The target was the PARCEL domain protein of Mycoplasma leachii, possibly just one domain of it: MFYSAKSFNQNISSWNISNVVNMSAMFFEAEKFNQPIDNWNVSKVTDMDFLFDGAITFNQNINDWKTDSLTDLTYTFRSAISFNQPLNKWDVSKVKSMDGMFTEATSFNQDISSWNTSNV

The starting binder was this nanobody, numbered sequentially along its chain: QVQLVESGGGLVQAGGSLRLSCVVSGSISDLYVMGWYRQAPGKQRELVAAINSGGATRYVDSVKGRFTISKDNAKKTVYLQMNSLKPEDTADYFCNLILMEPIVEEVWGQGTQVTVSS

Predicted complex (target, then binder):
Amino acid sequence: MFYSAKSFNQNISSWNISNVVNMSAMFFEAEKFNQPIDNWNVSKVTDMDFLFDGAITFNQNINDWKTDSLTDLTYTFRSAISFNQPLNKWDVSKVKSMDGMFTEATSFNQDISSWNTSNV
Amino acid sequence: QVQLVESGGGLVQAGGSLRLSCVVSGSISDLYVMGWYRQAPGKQRELVAAINSGGATRYVDSVKGRFTISKDNAKKTVYLQMNSLKPEDTADYFCNLILMEPIVEEVWGQGTQVTVSS
Repeated sequence: MFYSAKSFNQNISSWNISNVVNMSAMFFEAEKFNQPIDNWNVSKVTDMDFLFDGAITFNQNINDWKTDSLTDLTYTFRSAISFNQPLNKWDVSKVKSMDGMFTEATSFNQDISSWNTSNV
Repeated sequence: QVQLVESGGGLVQAGGSLRLSCVVSGSISDLYVMGWYRQAPGKQRELVAAINSGGATRYVDSVKGRFTISKDNAKKTVYLQMNSLKPEDTADYFCNLILMEPIVEEVWGQGTQVTVSS
């Protein structure tokens, strides 16, 4: 049971990801996951592609993540149908791809007009 | 200590097939994500396909229908079957493992080169 990503919804707020450079696909198809992770140190992360792809219940506020190193947001919230939290504080100035980032993210309705997308 | 060793790369004609293997040594958590990434000369490294511990799979659109990621738990091996290869698939291919544990870690292989000739 614990081995199924579809059923995973453990509180992991205490987990340490401070050495992680690549978060690609960590919660893909994690259909039940909706635990707070706002306190995670993501400052070294460059890749968040597919991170919440198909995470259909996820709706935690992650606006305070320090995304200074981020370069890839391809499909990050694809089919994340419940996600509707602010992302305006994210630093996306180094991001090179946002292809499909919000495809089928049908609840998302947040103002991201402040984003510097000059490197996309 | 966990290590990933890739094999199966090489030179192949367009339209051909290759199967990449990634052998995992060491103890791994029950919850993980493994993926195949590629990096062409002058390009960013990109995820090509991912498989999680539950067996769900994901592909980038450019390879969907042509590439298949799978795993053999008994052999601790993840595969990438690459069919209908195109010159744009030419890249270094890397296996990656994200261990979903209280201290999250990622592990990379050293890579295997795939060259698709026209």

Every structure and binding outcome here was predicted by computer, and none was measured.

We begin with D30Y+E101L. The binder's Asp30, in CDR1, had no steady contact, and Glu101, in CDR3, only grazed the target's Trp15. Due to these edits, the predicted interaction was undermined, so the starting design remained the parent, our best design so far. Tyr30 reached the target's Tyr3 and Leu101 leaned on Trp15, but the binder's Pro102 and Val104 lost their backbone hydrogen bonds to the target's Asn16. That loss probably outweighed the added packing.

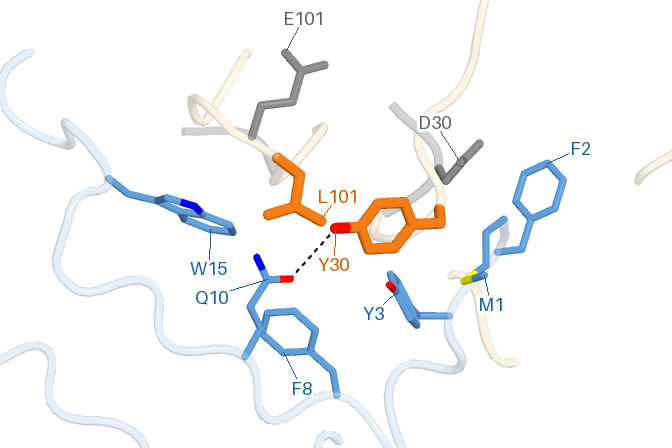
D30Y+E101L with the target's Tyr3 and Trp15, showing old side chains in gray, new ones in orange and target residues in blue. In every panel, a dashed line is a polar contact in that particular model; some don't hold up in repeat predictions, and the text doesn't count them.

Round two was L31V+N52L. Leu31, in CDR1, lay against the target's Phe2 and Phe8, and Asn52, in CDR2, against its Ala5 and Phe28. Against the target, the pair made for a far worse predicted binder. No reliable complex emerged, so there were no new contacts to interpret.

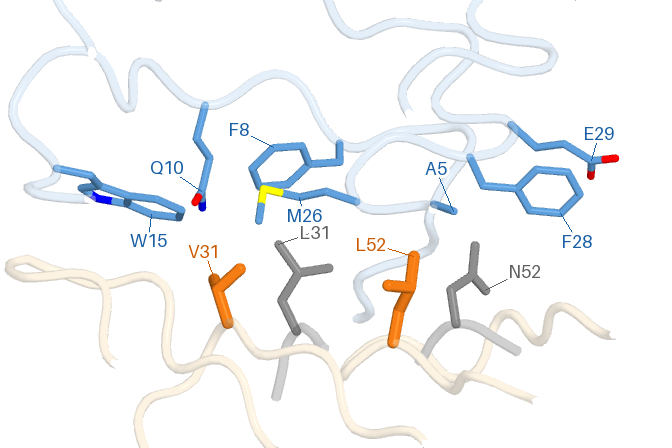
L31V+N52L with the target's Ala5, Phe8 and Phe28.

L31I+N52L+E105Q revisited those two positions and added Glu105, a CDR3 residue with no lasting contact. When these edits were introduced into the parent, predicted binding was greatly weakened. Again the binder's placement was uncertain. Suspicion fell on the shared N52L, although it had not been tested alone.

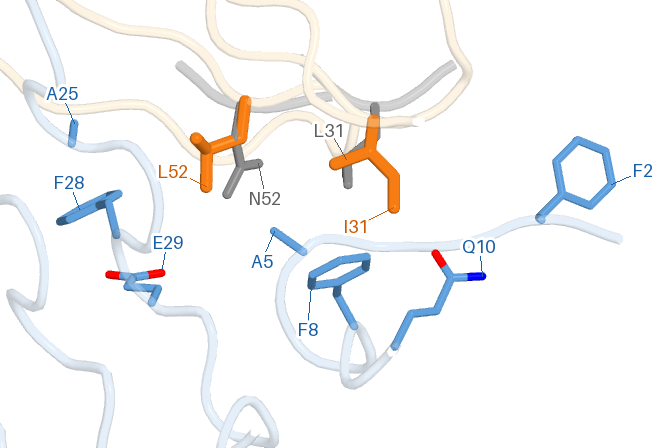
L31I and N52L with the target's Phe2, Ala5, Phe8 and Phe28.

Next came N52P+A56S+M100I. Alongside Asn52 in CDR2, Ala56 touched the target's Phe28 and Glu29, while Met100, in CDR3, nestled against its Trp15, Met26 and Phe27. Predicted binding by this variant trailed far behind that of the parent. With three contact residues changed and no trustworthy pose, the blame could not be divided.

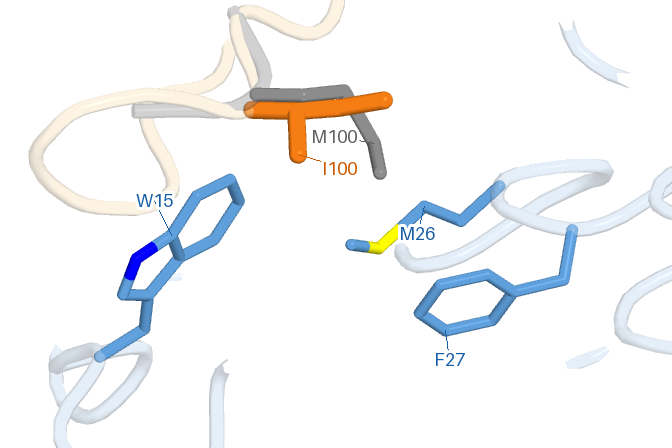
M100I, laid onto the parent's pose, with the target's Trp15, Met26 and Phe27.

Round five made one edit, M100G, removing the side chain that met the target's Trp15, Met26 and Phe27. The computed effect was unfavorable for binding. Glycine merely brushed Trp15. Methionine's long, flexible, nonpolar chain presumably filled this hydrophobic patch, which glycine left bare.

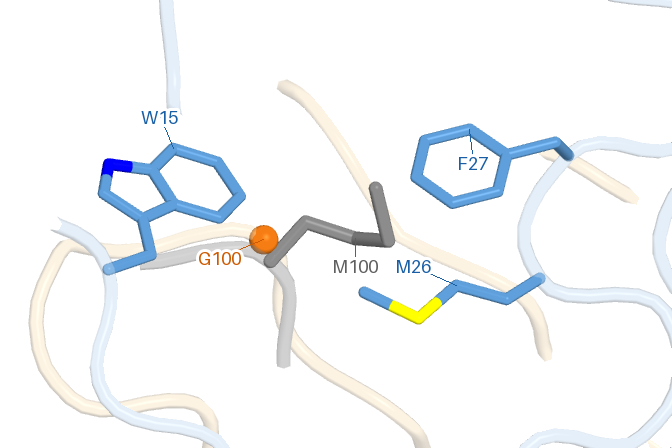
M100G with the target's Trp15, Met26 and Phe27.

Then came L31G+A50V+I98A. Leu31 rested on the target's Phe2 and Phe8, Ala50 in CDR2 on its Phe28, and Ile98 in CDR3 on its Met23 and Met26. Due to these edits, the modelled interaction was undermined. Val50 added the target's Ala25, but Gly31 hardly reached Phe2 and Ala98 held no stable contact. Stripping two hydrophobic side chains likely cost more than the valine returned.

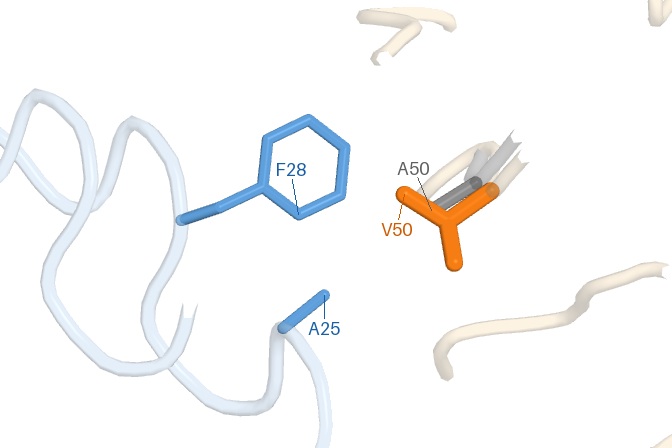
A50V with the target's Ala25 and Phe28.

Round seven took L31V alone, shortening the side chain on the target's Phe2 and Phe8. This made for a better predicted binder, which became the parent. Val31 kept Phe8 and traded Phe2 for Tyr3, while the binder's Glu106 gained contact with the target's Val20. Other contacts were lost, so the reason for the gain was unclear. The result did point to N52L as the trouble in round two.

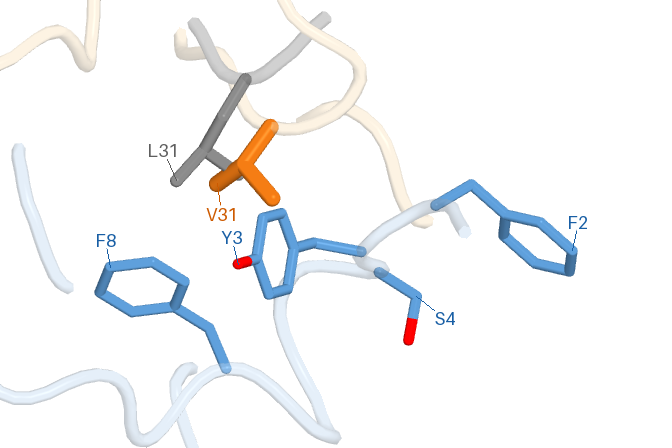
L31V with the target's Phe2, Tyr3 and Phe8.

E106D followed. Glu106, in CDR3, touched the target's Val20 and Asn22 and hydrogen-bonded to the backbone of Val21 and Asn22. When the edit was introduced, predicted binding was left essentially unchanged, and the parent stayed. The shorter aspartate kept only the packing on Asn22, suggesting that those hydrogen bonds contributed little overall.

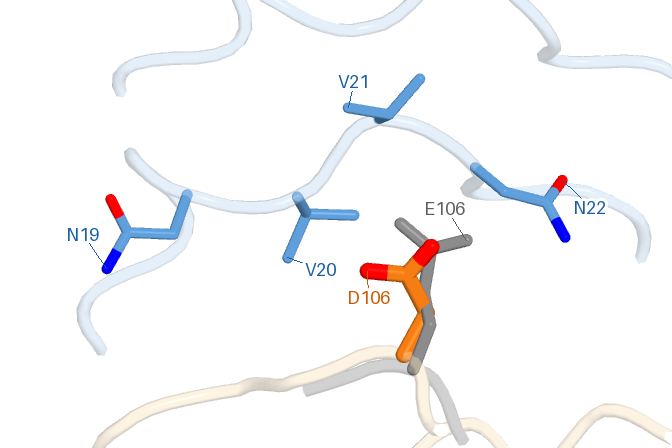
E106D with the target's Val20, Val21 and Asn22.

P102L+E106Y changed the same glutamate along with Pro102, which sat on the target's Trp15 and shared a backbone hydrogen bond with Asn16. Computed binding by this variant fell far short of the parent's. Tyr106 spread over the target's Val20, Asn22 and Met26, and Leu102 made a backbone hydrogen bond to Trp15, but both CDR3 bonds to Asn16 vanished. As in round one, new packing apparently could not replace them.

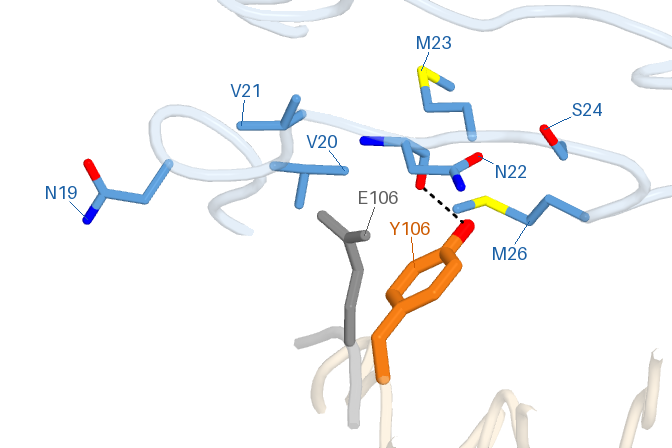
E106Y with the target's Val20, Asn22 and Met26.

Round ten was I103P, at a CDR3 residue that only skimmed the target's Asn16. The predicted effect was strongly unfavorable. Pro103 made no steady contact, and its neighbors, Pro102 and Val104, both lost their backbone bonds to Asn16. Proline restricts the main chain, so it probably bent this stretch out of alignment. Even a residue with little contact could matter through the shape of its loop.

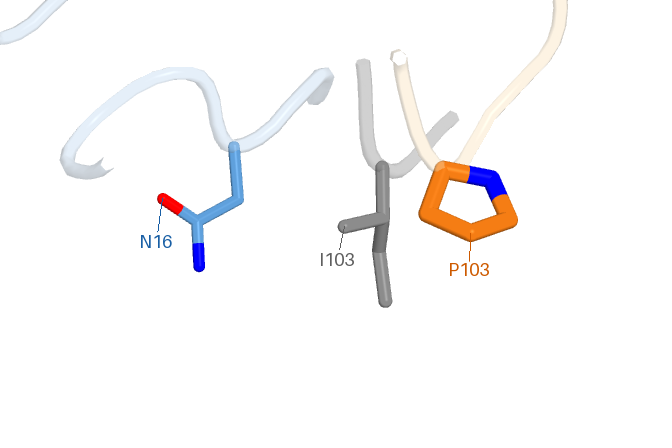
I103P with the target's Asn16.

Next was S53Y+A56Y+P102E. In CDR2, Ser53 grazed the target's Ser4 and Ala5, and Ala56 touched its Phe28 and Glu29, while Pro102 held Trp15 and Asn16 as before. Due to these edits, the predicted interaction was reinforced, and all three passed into the new parent. Tyr53 covered the target's Tyr3, Ser4 and Ala5, Tyr56 added its Ala5 and Lys6, and Glu102 preserved the proline's contacts. The large rings plausibly covered surface that small side chains could not, though no edit could be credited individually.

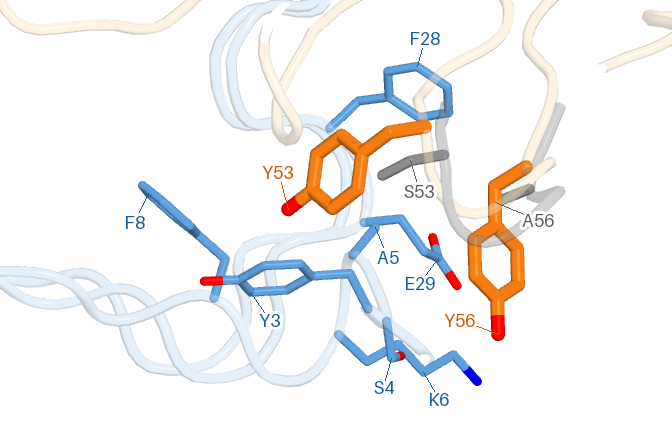
S53Y and A56Y with the target's Tyr3, Ser4, Ala5, Lys6, Phe28 and Glu29.

Round twelve combined T57I+R58L+E102Y. In CDR2, Thr57 scarcely met the target's Phe28, whereas Arg58 lay across Phe28 and Phe50 and formed salt bridges with Glu29 and Asp53. Glu102 held the target's Trp15 and Asn16. The combination made for a much worse predicted binder. Ile57 remained marginal, and Tyr102 kept its contacts and added the target's Ser14. Leu58 still met both phenylalanines but could form neither salt bridge, which was the likeliest cost.

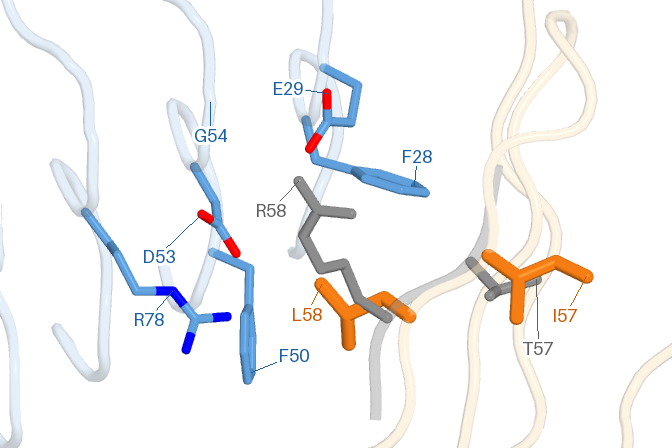
T57I and R58L with the target's Phe28, Glu29, Phe50 and Asp53.

Then we had Y56R+T57N+V104D. Tyr56 covered the target's Ala5, Lys6, Phe28 and Glu29, with Thr57 barely involved. Val104 touched the target's Ile17 and Val20, besides its backbone bond to Asn16. When these edits entered the parent, predicted binding was sharply weakened, and no dependable pose was found. A charged aspartate would suit those nonpolar neighbors poorly, but that remained a guess.

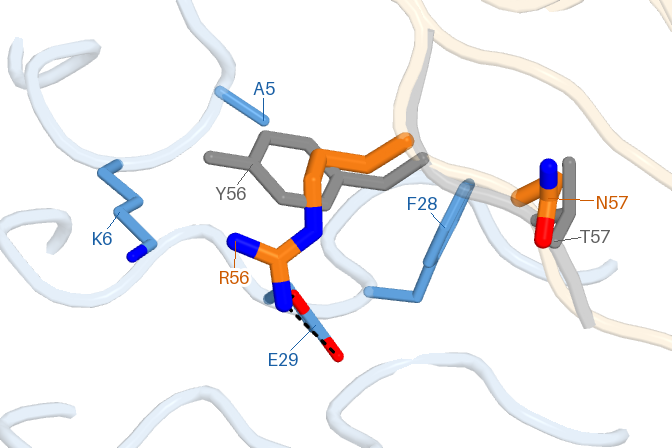
Y56R and T57N with the target's Ala5, Lys6, Phe28 and Glu29.

Round fourteen isolated Y56R, replacing the ring on the target's Ala5, Lys6, Phe28 and Glu29. Modelled binding by this variant lagged far behind that of the parent. Arg56 gained a salt bridge to Glu29, but lost Ala5 and brought its positive charge close to Lys6. Repulsion and lost packing probably outweighed the bridge. This edit alone could have accounted for the previous round's drop.

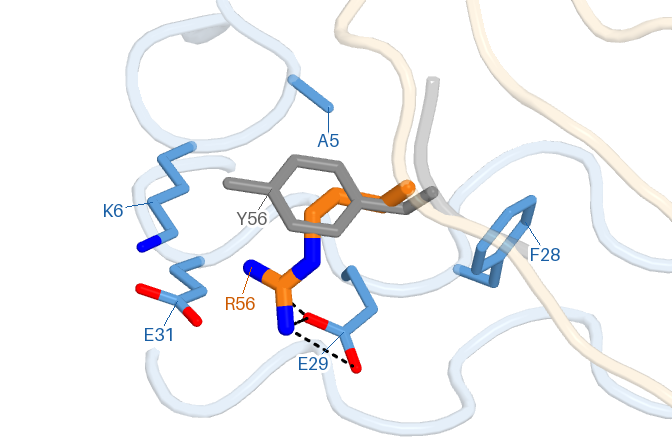
Y56R with the target's Ala5, Lys6, Phe28 and Glu29.

Y56H+E102D+E106D changed that tyrosine again, plus Glu102, on the target's Trp15 and Asn16, and Glu106, bonded to its Val21 and Asn22 backbone. The computed effect was about neutral, and the parent was retained. His56 kept the target's Lys6, Phe28 and Glu29, Asp102 kept the Asn16 bond, and Asp106 bonded to Val21 and touched Asn22. Histidine also lost Ala5, so its being a mostly uncharged ring may explain why it seemed better tolerated than arginine.

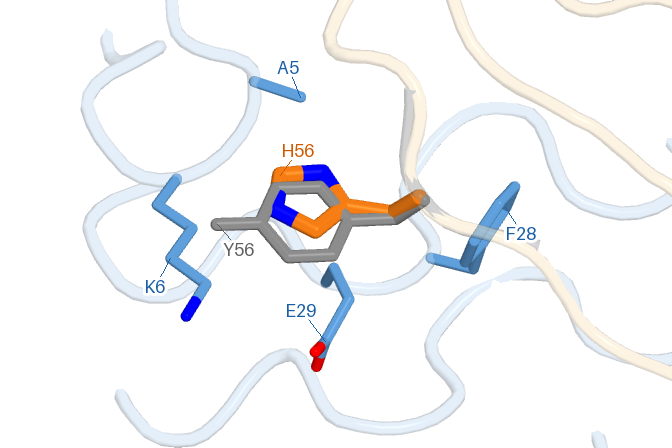
Y56H with the target's Ala5, Lys6, Phe28 and Glu29.

Round sixteen was I51F+M100H. Ile51, in CDR2, made only glancing contact with the target's Phe28, while Met100 occupied its Trp15, Met26 and Phe27 patch. Due to this pair, the predicted interaction was severely undermined, leaving no credible pose. A rigid, polar histidine may have fitted the patch badly, or the bulky Phe51 may have disturbed the binder itself.

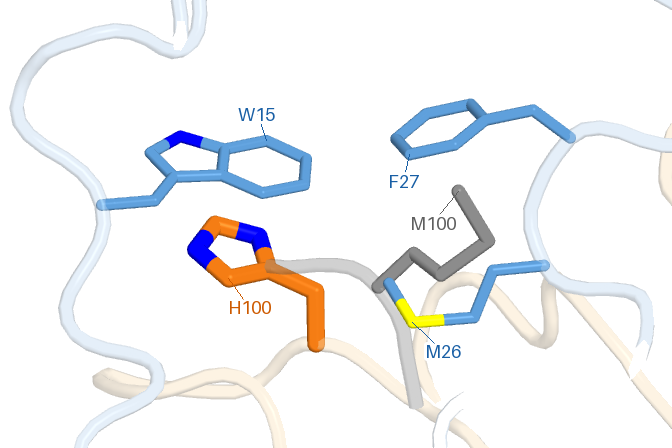
M100H, laid onto the parent's pose, with the target's Trp15, Met26 and Phe27.

V31L+E106D came next. Val31 now touched just the target's Phe8, and Glu106 bonded to its Val21 and Asn22 backbone. These edits made for a better predicted binder, and both were carried forward. Leu31 reached Tyr3 as well as Phe8, while Asp106 bonded to Val21 and rested on Asn22. The binder's Tyr37 and Asn96 gained hydrogen bonds to the target's Ser24 and Asn22, respectively. Since valine had earlier beaten leucine and E106D alone had been neutral, the benefit probably depended on the surrounding residues.

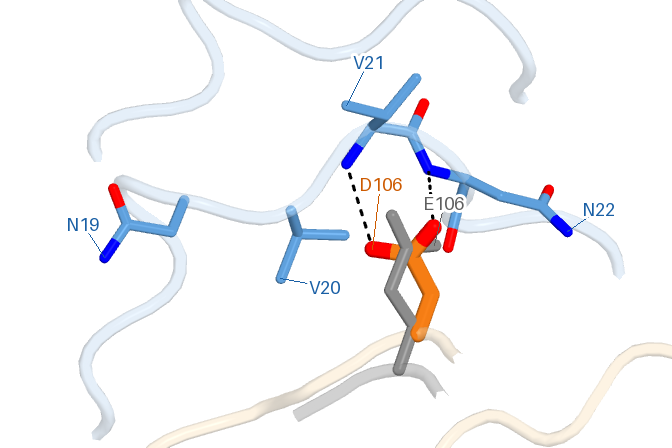
E106D with the target's Val20, Val21 and Asn22.

Round eighteen was R58T. Arg58 still spanned the target's Phe28 and Phe50 and paired with Glu29 and Asp53, despite lying near the positive Arg78. When threonine was introduced, predicted binding was weakened. Like leucine before it, Thr58 touched both phenylalanines but lost both salt bridges, suggesting that they were worth more than the relief from Arg78.

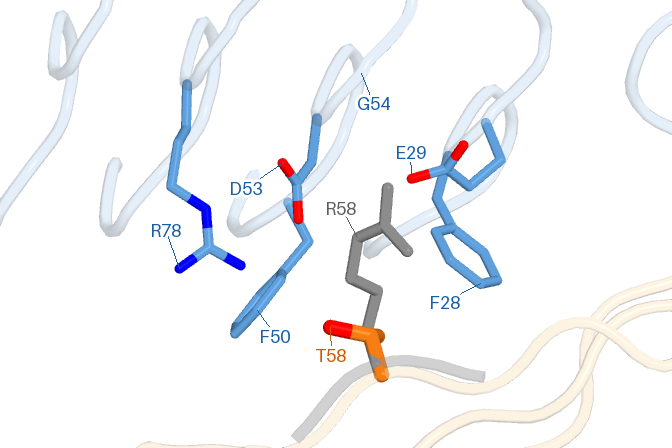
R58T with the target's Phe28, Glu29, Phe50, Asp53 and Arg78.

The best design overall came from round seventeen. It carried S53Y+A56Y+P102E+E106D, with Leu31 restored, and had a confidently modelled interface and far better predicted binding than the start: QVQLVESGGGLVQAGGSLRLSCVVSGSISDLYVMGWYRQAPGKQRELVAAINYGGYTRYVDSVKGRFTISKDNAKKTVYLQMNSLKPEDTADYFCNLILMEEIVEDVWGQGTQVTVSS

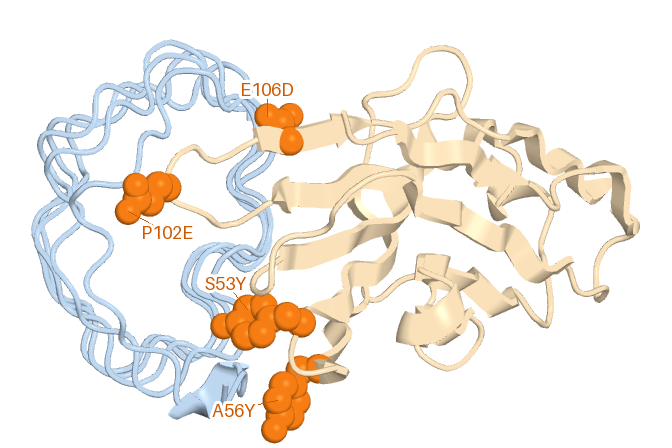
The final complex, with the target in pale blue, the binder in pale orange and side chains that differ from the start as orange spheres.

So what did this target want? In CDR3, the predictions favored methionine at 100, against the target's Trp15, Met26 and Phe27, and a main chain that let 102 and 104 hydrogen-bond to its Asn16. Every variant seen to lose those bonds did worse. Proline, glutamate and aspartate all preserved the bond at 102, and either acid served at 106. The nonpolar Ile98 and Val104 stayed in the best design, though neither was tested alone.

In CDR2, the predictions favored arginine at 58, bridging the target's Glu29 and Asp53, and tyrosines at 53 and 56, gained as part of a combination. They also favored keeping Asn52, whose side chain ended up bonded to the backbone of the target's Phe28. In CDR1, position 31 suited leucine or valine against the target's Phe8, depending on context.

The predictions argued against positive charge at 56 beside the target's Lys6, uncharged replacements at 58, leucine at 52, proline at 103, and stripping away the hydrophobic side chains that covered the target's aromatic and methionine residues.